A lone aspartate sits on a helix at one side of this site, the only acidic residue in a patch made largely of hydrophobic side chains. The patch belongs to a Bacillus protein known as Group-specific protein, and the starting binder was a helical miniprotein of 73 residues. All the structures and binding effects described here were computed, and none was measured.

Target sequence: MEHLEKVNRPQNLDEFIQQRCIVAIDKKIEAQLFYKACMKAFGLTKVSFIGTRTFYKNLKNMGLVLKKSNNNKIYIFGLTLK

Starting binder: SEEEAEEAVRALRRLSERFSADQVVALRAWRGEELFSSRLSRRVRREVGEVLRELGRRSPAGRRFYEAFLRAQ

Backbone model:
């Protein structure tokens, strides 16, 4: 268990999605929660890092759909965390 | 706008390079309106149609998405 976690850390967003996410038409996830999970997986929780604005721009540039919902939270559509 | 639709076409192509056809449909199915607009140029609508047609060849969900596009034209 412990050695697999350290060996299998995703190095970029593509790897994170393939390794740690479920992609399905009926899924969505709050963008802020997704951001925190990515930063933790990359090992950036305490160190200098990318801010949410730039991160969300990168998600959009990758082709993901981000939309503000009725509760003013931003959601990413088509995926969630495992 | 046409600029947004062109970026959406590029996004579909970028996603298709990284994900399976079923995944691409799942990631984009919620925002078909930008891709389906009859107000887009003929060139952009043809590019959208080509990408969606290919997705439809690879996946039943992709076929339904492509058929929705055709109905909107």
């Amino acid at each position: 268990m412990e050695h697999l976690e350290k060996v299998n850390r995703p190095q970029n967003l593509d790897e994170f999605i393939q390794q740690r996410c479920i992609v399905a038409i009926d899924k969505k996830i709050e963008a802020q929660l997704f951001y925190k999970a990515c930063m933790k997986a990359f090992g950036l929780t305490k160190v200098s890092f990318i801010g949410t604005r730039t991160f969300y721009k990168n998600l959009k540039n990758m082709g993901l759909v981000l939309k503000k919902s009725n509760n003013n939270k931003i959601y990413i559509f088509g995926l969630t965390l495992k | 706008s046409e600029e947004e639709a062109e970026e959406a076409v590029r996004a579909l192509r970028r996603l298709s390079e990284r994900f399976s056809a079923d995944q691409v449909v799942a990631l984009r199915a919620w925002r078909g309106e930008e891709l389906f607009s009859s107000r887009l140029s003929r060139r952009v609508r043809r590019e959208v149609g080509e990408v969606l047609r290919e997705l439809g060849r690879r996946s039943p969900a992709g076929r339904r998405f492509y058929e929705a596009f055709l109905r909107a034209q």

That aspartate is the target's D14. In the starting model, the binder's first helix formed a salt bridge to it through R18, while L15 lay against target M62 and G63. Binder F19, in the following loop, rested on target I17, Q18 and M62. The second helix and the loop after it covered the target's strands, including V23, V65, F77 and L79. Each variant was built from, and compared with, the working design, meaning the best one found up to that point.

The variant with F19A and L27K had greatly diminished predicted binding, and no reliable bound structure emerged. Binder L27 had been nestled among target V23, L64, G78 and L79, a greasy setting for a charged lysine, and alanine removed the ring at position 19. Either mutation could have been costly.

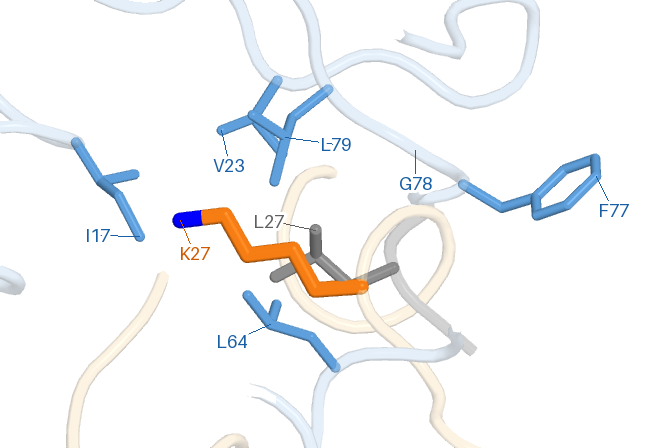
L27K laid onto the earlier pose near target V23, L64, G78 and L79, with the old side chain gray, the new one orange and target residues blue. Each close-up shows one of several predicted models, with close polar atoms joined by dashes; only those that persist from model to model count as bonds in the text.

With L12F, F19E and Q23G, modelled binding deteriorated sharply and the binder's placement became uncertain. Binder L12 had made no consistent contact, but F19E put a charge beside target I17 and M62, and Q23G removed the side chain touching target V23. Glycine also tends to weaken helices, so there were several suspects.

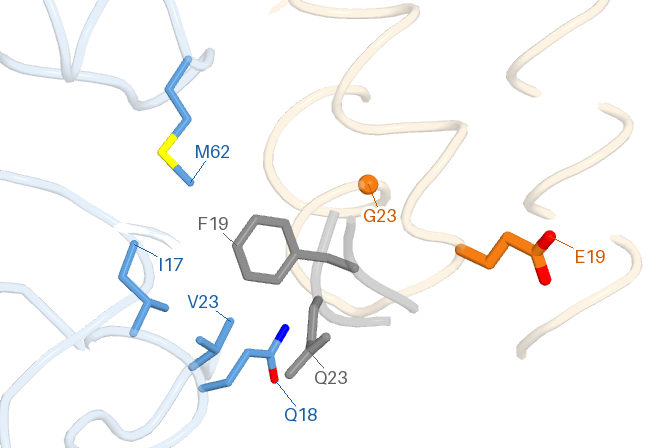
F19E and Q23G overlaid on the earlier pose, with target I17, Q18, V23 and M62.

The Q23E, A26E and R31Q variant showed much weaker predicted binding, with no dependable pose. The original binder residues had touched target V23, the A24 and I25 pair, and V65, respectively. Glutamates are expensive to strip of water, and these nonpolar partners would probably offer little in return.

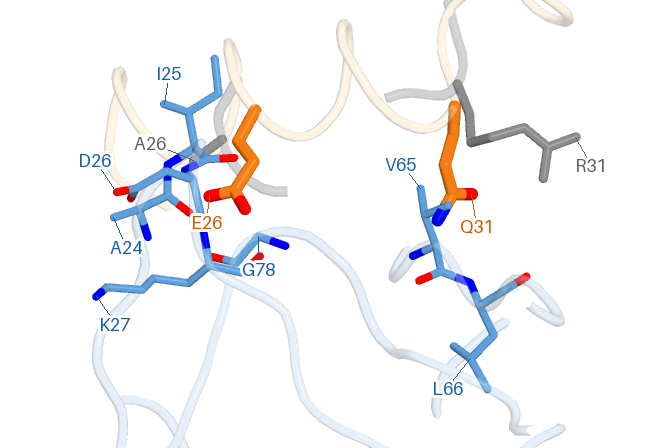
A26E and R31Q superimposed on the earlier pose, near target A24, I25 and V65.

Combining F19Y with A26R cut predicted binding drastically and left the complex ill defined. Tyrosine added just a hydroxyl to the ring lying on target I17, Q18 and M62. Arginine brought length and charge to a spot where a methyl group had met target A24 and I25.

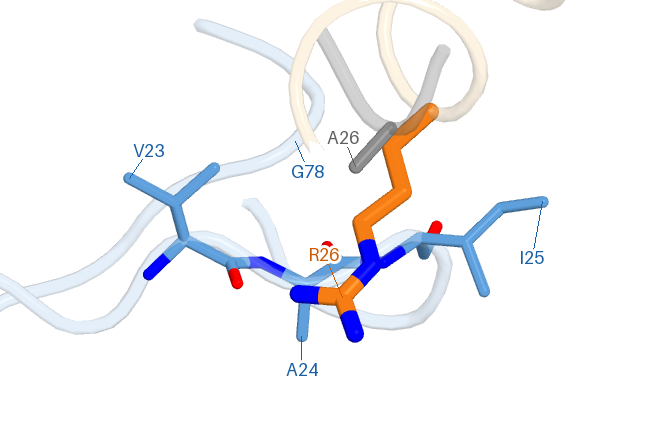
A26R placed on the earlier pose, beside target V23, A24, I25 and G78.

Under R14F, Q23I and W30R, computed binding fell steeply, again without a trustworthy pose. Phenylalanine could not reproduce the side-chain hydrogen bond from binder R14 to the backbone of target N61. Isoleucine changed the shape facing target V23, and arginine replaced the aromatic ring against target F77. Their separate effects remained unknown.

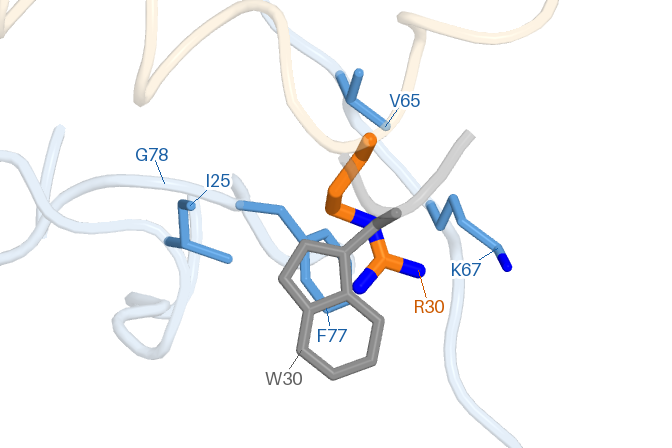
W30R with target I25, V65, K67, F77 and G78.

The R31Q variant showed improved predicted binding and became the working design. Glutamine kept the contact with target V65 and also reached F77. Binder W30 shifted from target F77 to I25, and binder R28 lost its hydrogen bond to the backbone of target G63. A shorter, neutral side chain may sit more comfortably near the target's positive K67. The result also pointed to the glutamates as the trouble in the earlier variant containing R31Q.

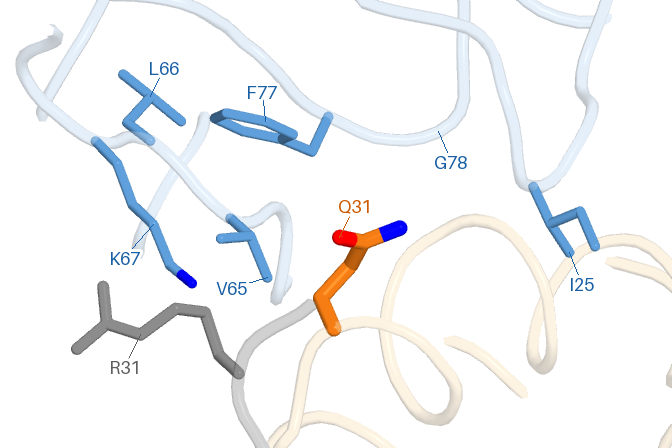
R31Q alongside target V65, K67 and F77.

Adding F19Y and R28K enhanced modelled binding, and both were carried forward. The tyrosine hydrogen-bonded to target D14 and kept its ring against D14, I17 and Q18, though it left M62. Lysine gave up the arginine's contact with target V65 and restored the bond to the G63 backbone. Binder W30 regained target F77 and added a backbone hydrogen bond to K67, and binder A29 touched target I25. Some contacts disappeared, including binder A11 against target G63.

The credit could not be divided between these mutations. Still, tyrosine's presence here made A26R the likelier cause of the earlier collapse.

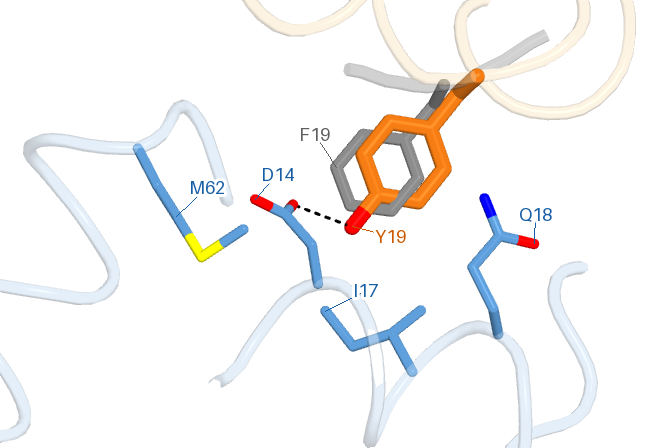
F19Y among target D14, I17, Q18 and M62.

With Y19W, predicted binding deteriorated. Tryptophan still lay against target D14, I17 and Q18, but the hydrogen bond to D14 was gone, as was the one from binder R18's backbone to target Q18. A larger ring apparently could not make up for a well-placed hydroxyl, and tyrosine stayed.

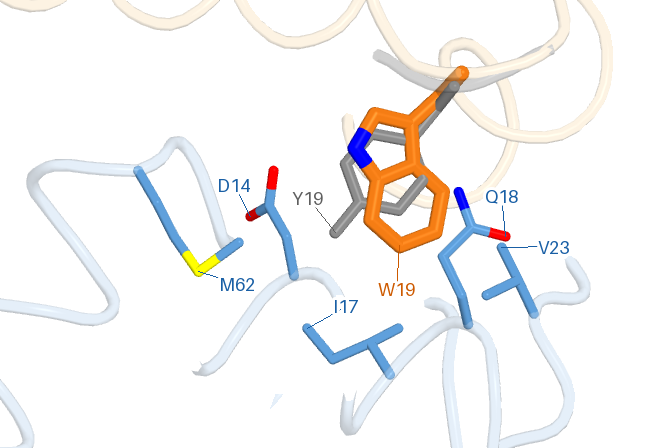
Y19W next to target D14, I17 and Q18.

The S38R variant showed essentially unchanged predicted binding and was not adopted. Neither serine nor arginine at this binder loop position made lasting contact with the target.

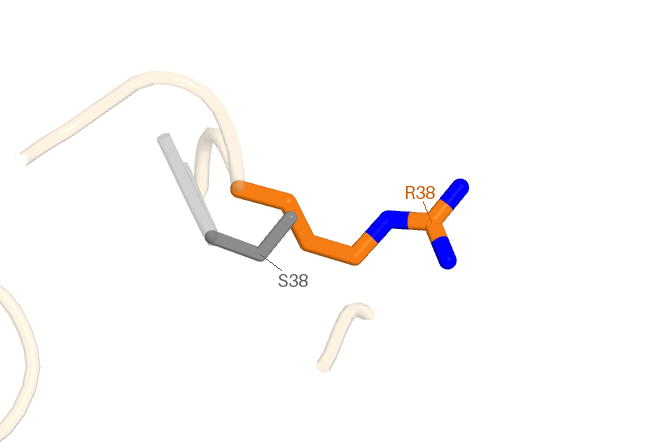
S38R, with no target residue near enough to draw.

R10E likewise left computed binding about where it was, and was set aside. The charge reversal fell on a first-helix position that did not engage the target before or after. Binder L15 lost contact with target M62, at no evident cost.

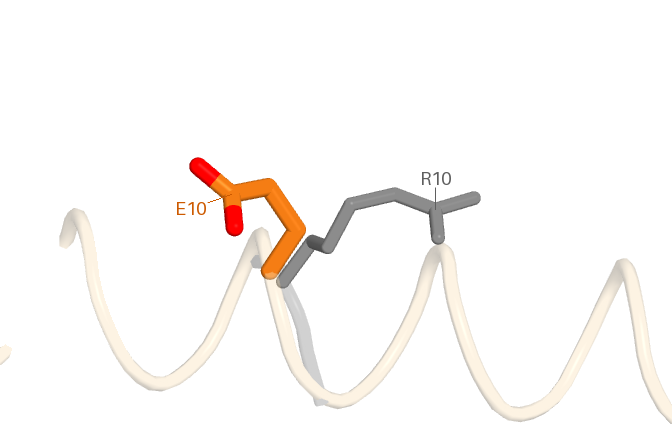
R10E, with no target residue within drawing range.

With R18H and Q31I, modelled binding deteriorated heavily. Histidine, shorter and usually neutral, kept the backbone hydrogen bond to target Q18 but lost the salt bridge to D14. Binder R14 took over that bridge and gave up its bond to target N61. Isoleucine still touched target V65, as glutamine had. The polar reshuffle was a plausible cause, although Q31I could have contributed too.

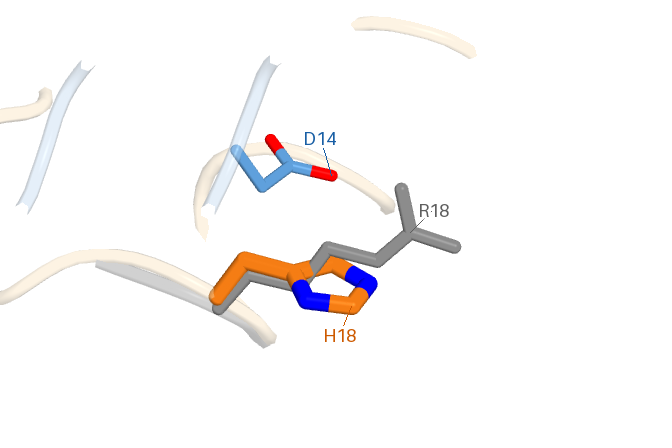
R18H and target D14.

The R10E, G32R and S38R variant showed stronger predicted binding and became the working design. None of these binder positions contacted the target consistently, before or after, so the contacts did not explain the gain. R10E and S38R had each been neutral alone, which suggested G32R or the combination. Replacing a glycine in the third helix might have steadied the fold, but G32R was never tried by itself.

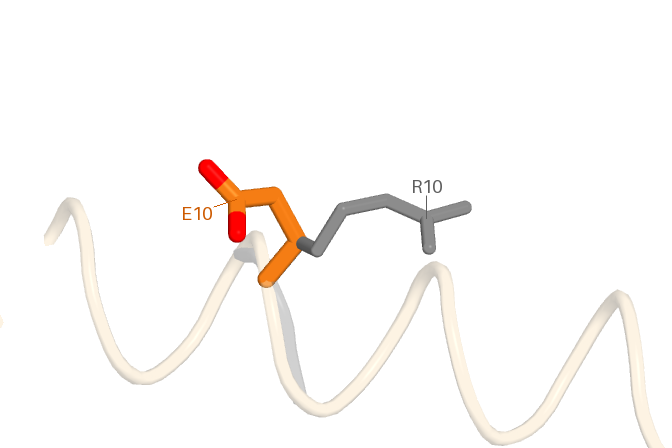
R10E, with no target residue close enough to show.

L15I with Q31Y greatly diminished predicted binding, and the binder no longer had a clear position. Isoleucine branches closer to the backbone than leucine, which might have spoiled the fit against target M62 and G63. Tyrosine put a bulky ring where glutamine had met target V65.

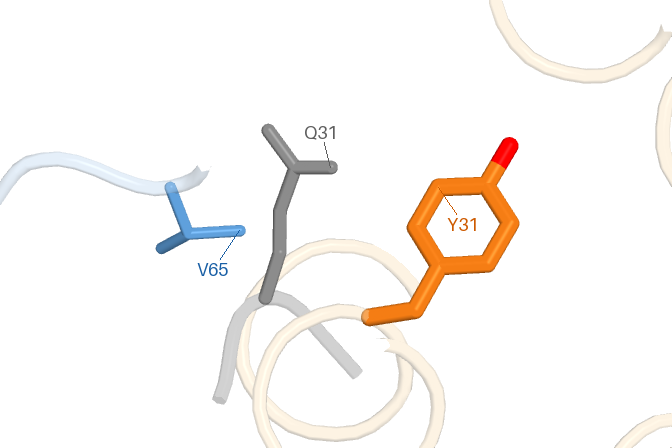
Q31Y overlaid on the earlier pose, beside target V65.

With Q31M alone, computed binding dropped severely and no convincing complex formed. Methionine is close to glutamine in size and might seem a natural partner for target V65, so that contact did not account for the loss. The position may need a polar tip, an inference consistent with the isoleucine and tyrosine variants.

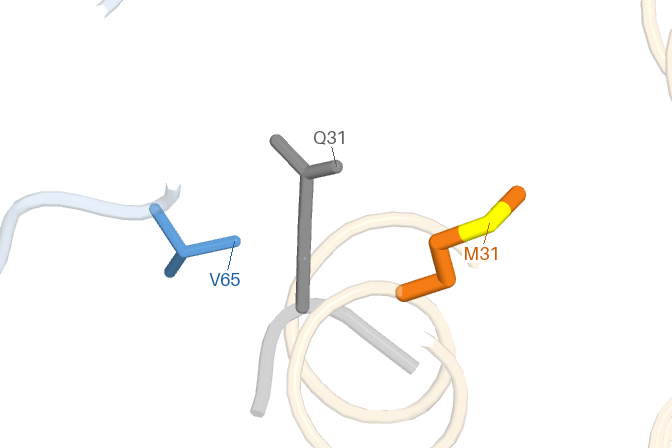
Q31M superimposed on the earlier pose, beside target V65.

The A26F, K28N and Q31I variant showed far weaker predicted binding, with its pose unresolved. Phenylalanine probably crowded the space where alanine had met target V23, A24 and I25. Asparagine may have been too short to reach the target's G63 backbone as lysine did, and binder position 31 again lost its amide. No single mutation could be blamed.

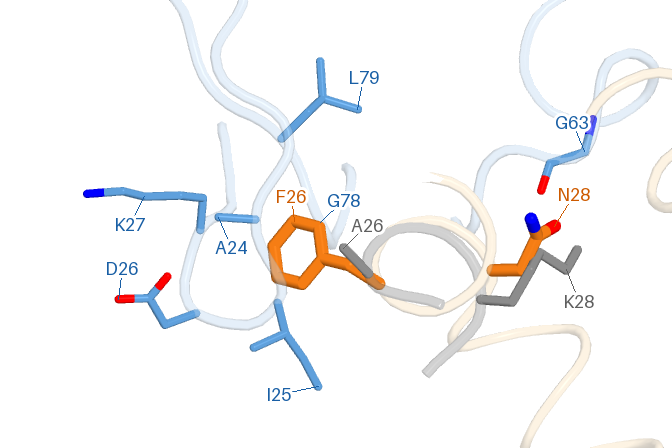
A26F and K28N placed on the earlier pose, near target A24, I25 and G63.

L15M roughly preserved predicted binding, and leucine was retained. Methionine kept the contact with target G63 while losing M62, another hint that binder position 15 could do without that contact.

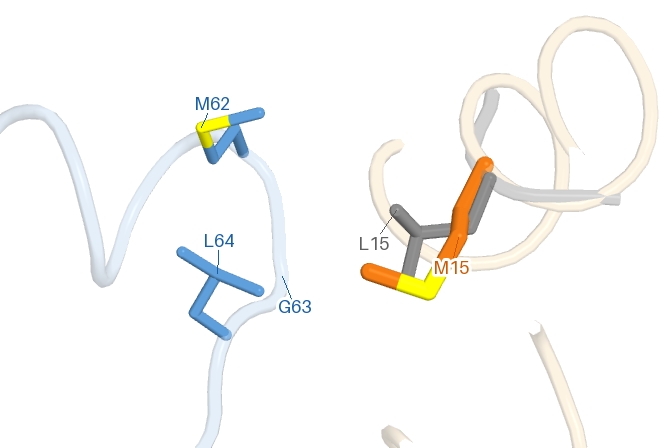
L15M against target M62, G63 and L64.

The best design overall therefore carried R10E, F19Y, R28K, R31Q, G32R and S38R. It was predicted to bind far better than the starting binder, with a confidently modelled interface.

Final binder: SEEEAEEAVEALRRLSERYSADQVVALKAWQREELFSRRLSRRVRREVGEVLRELGRRSPAGRRFYEAFLRAQ

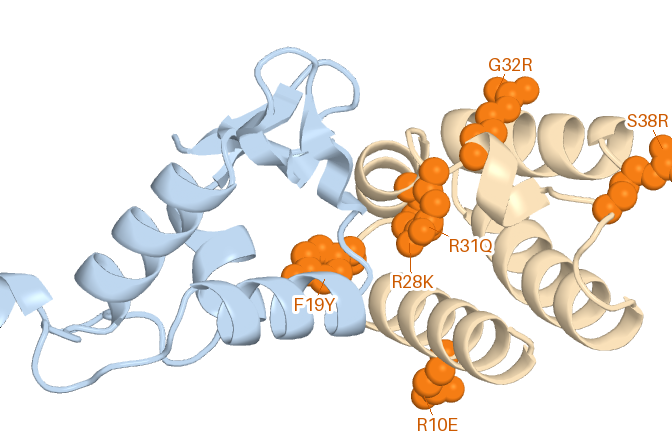
The whole final complex, with the target pale blue, the binder pale orange and side chains that differ from the start as orange spheres.

The predictions favor a binder that covers this target's hydrophobic patch and secures its edges with polar contacts. Around target D14, that means arginine at binder position 18 for the salt bridge and tyrosine at 19 for both a ring and a hydrogen bond. Binder R14 and K28 supply long donors to the backbone of target N61 and G63. Binder L27 fills the patch around target V23, L64 and L79, with Q23 also against V23. Binder W30 meets target F77 and bonds to the backbone of I25 and K67. Small alanines at binder positions 26 and 29 lie against target I25, and leucine or methionine serves at 15.

The clearest single-mutation lessons from the models are to favor glutamine at binder position 31 over arginine and especially methionine, and to avoid trading Y19 for tryptophan. Charge or bulk at 26, charge at 27 and loss of the ring at 19 or 30 also look unfavorable, though each was seen only alongside other mutations.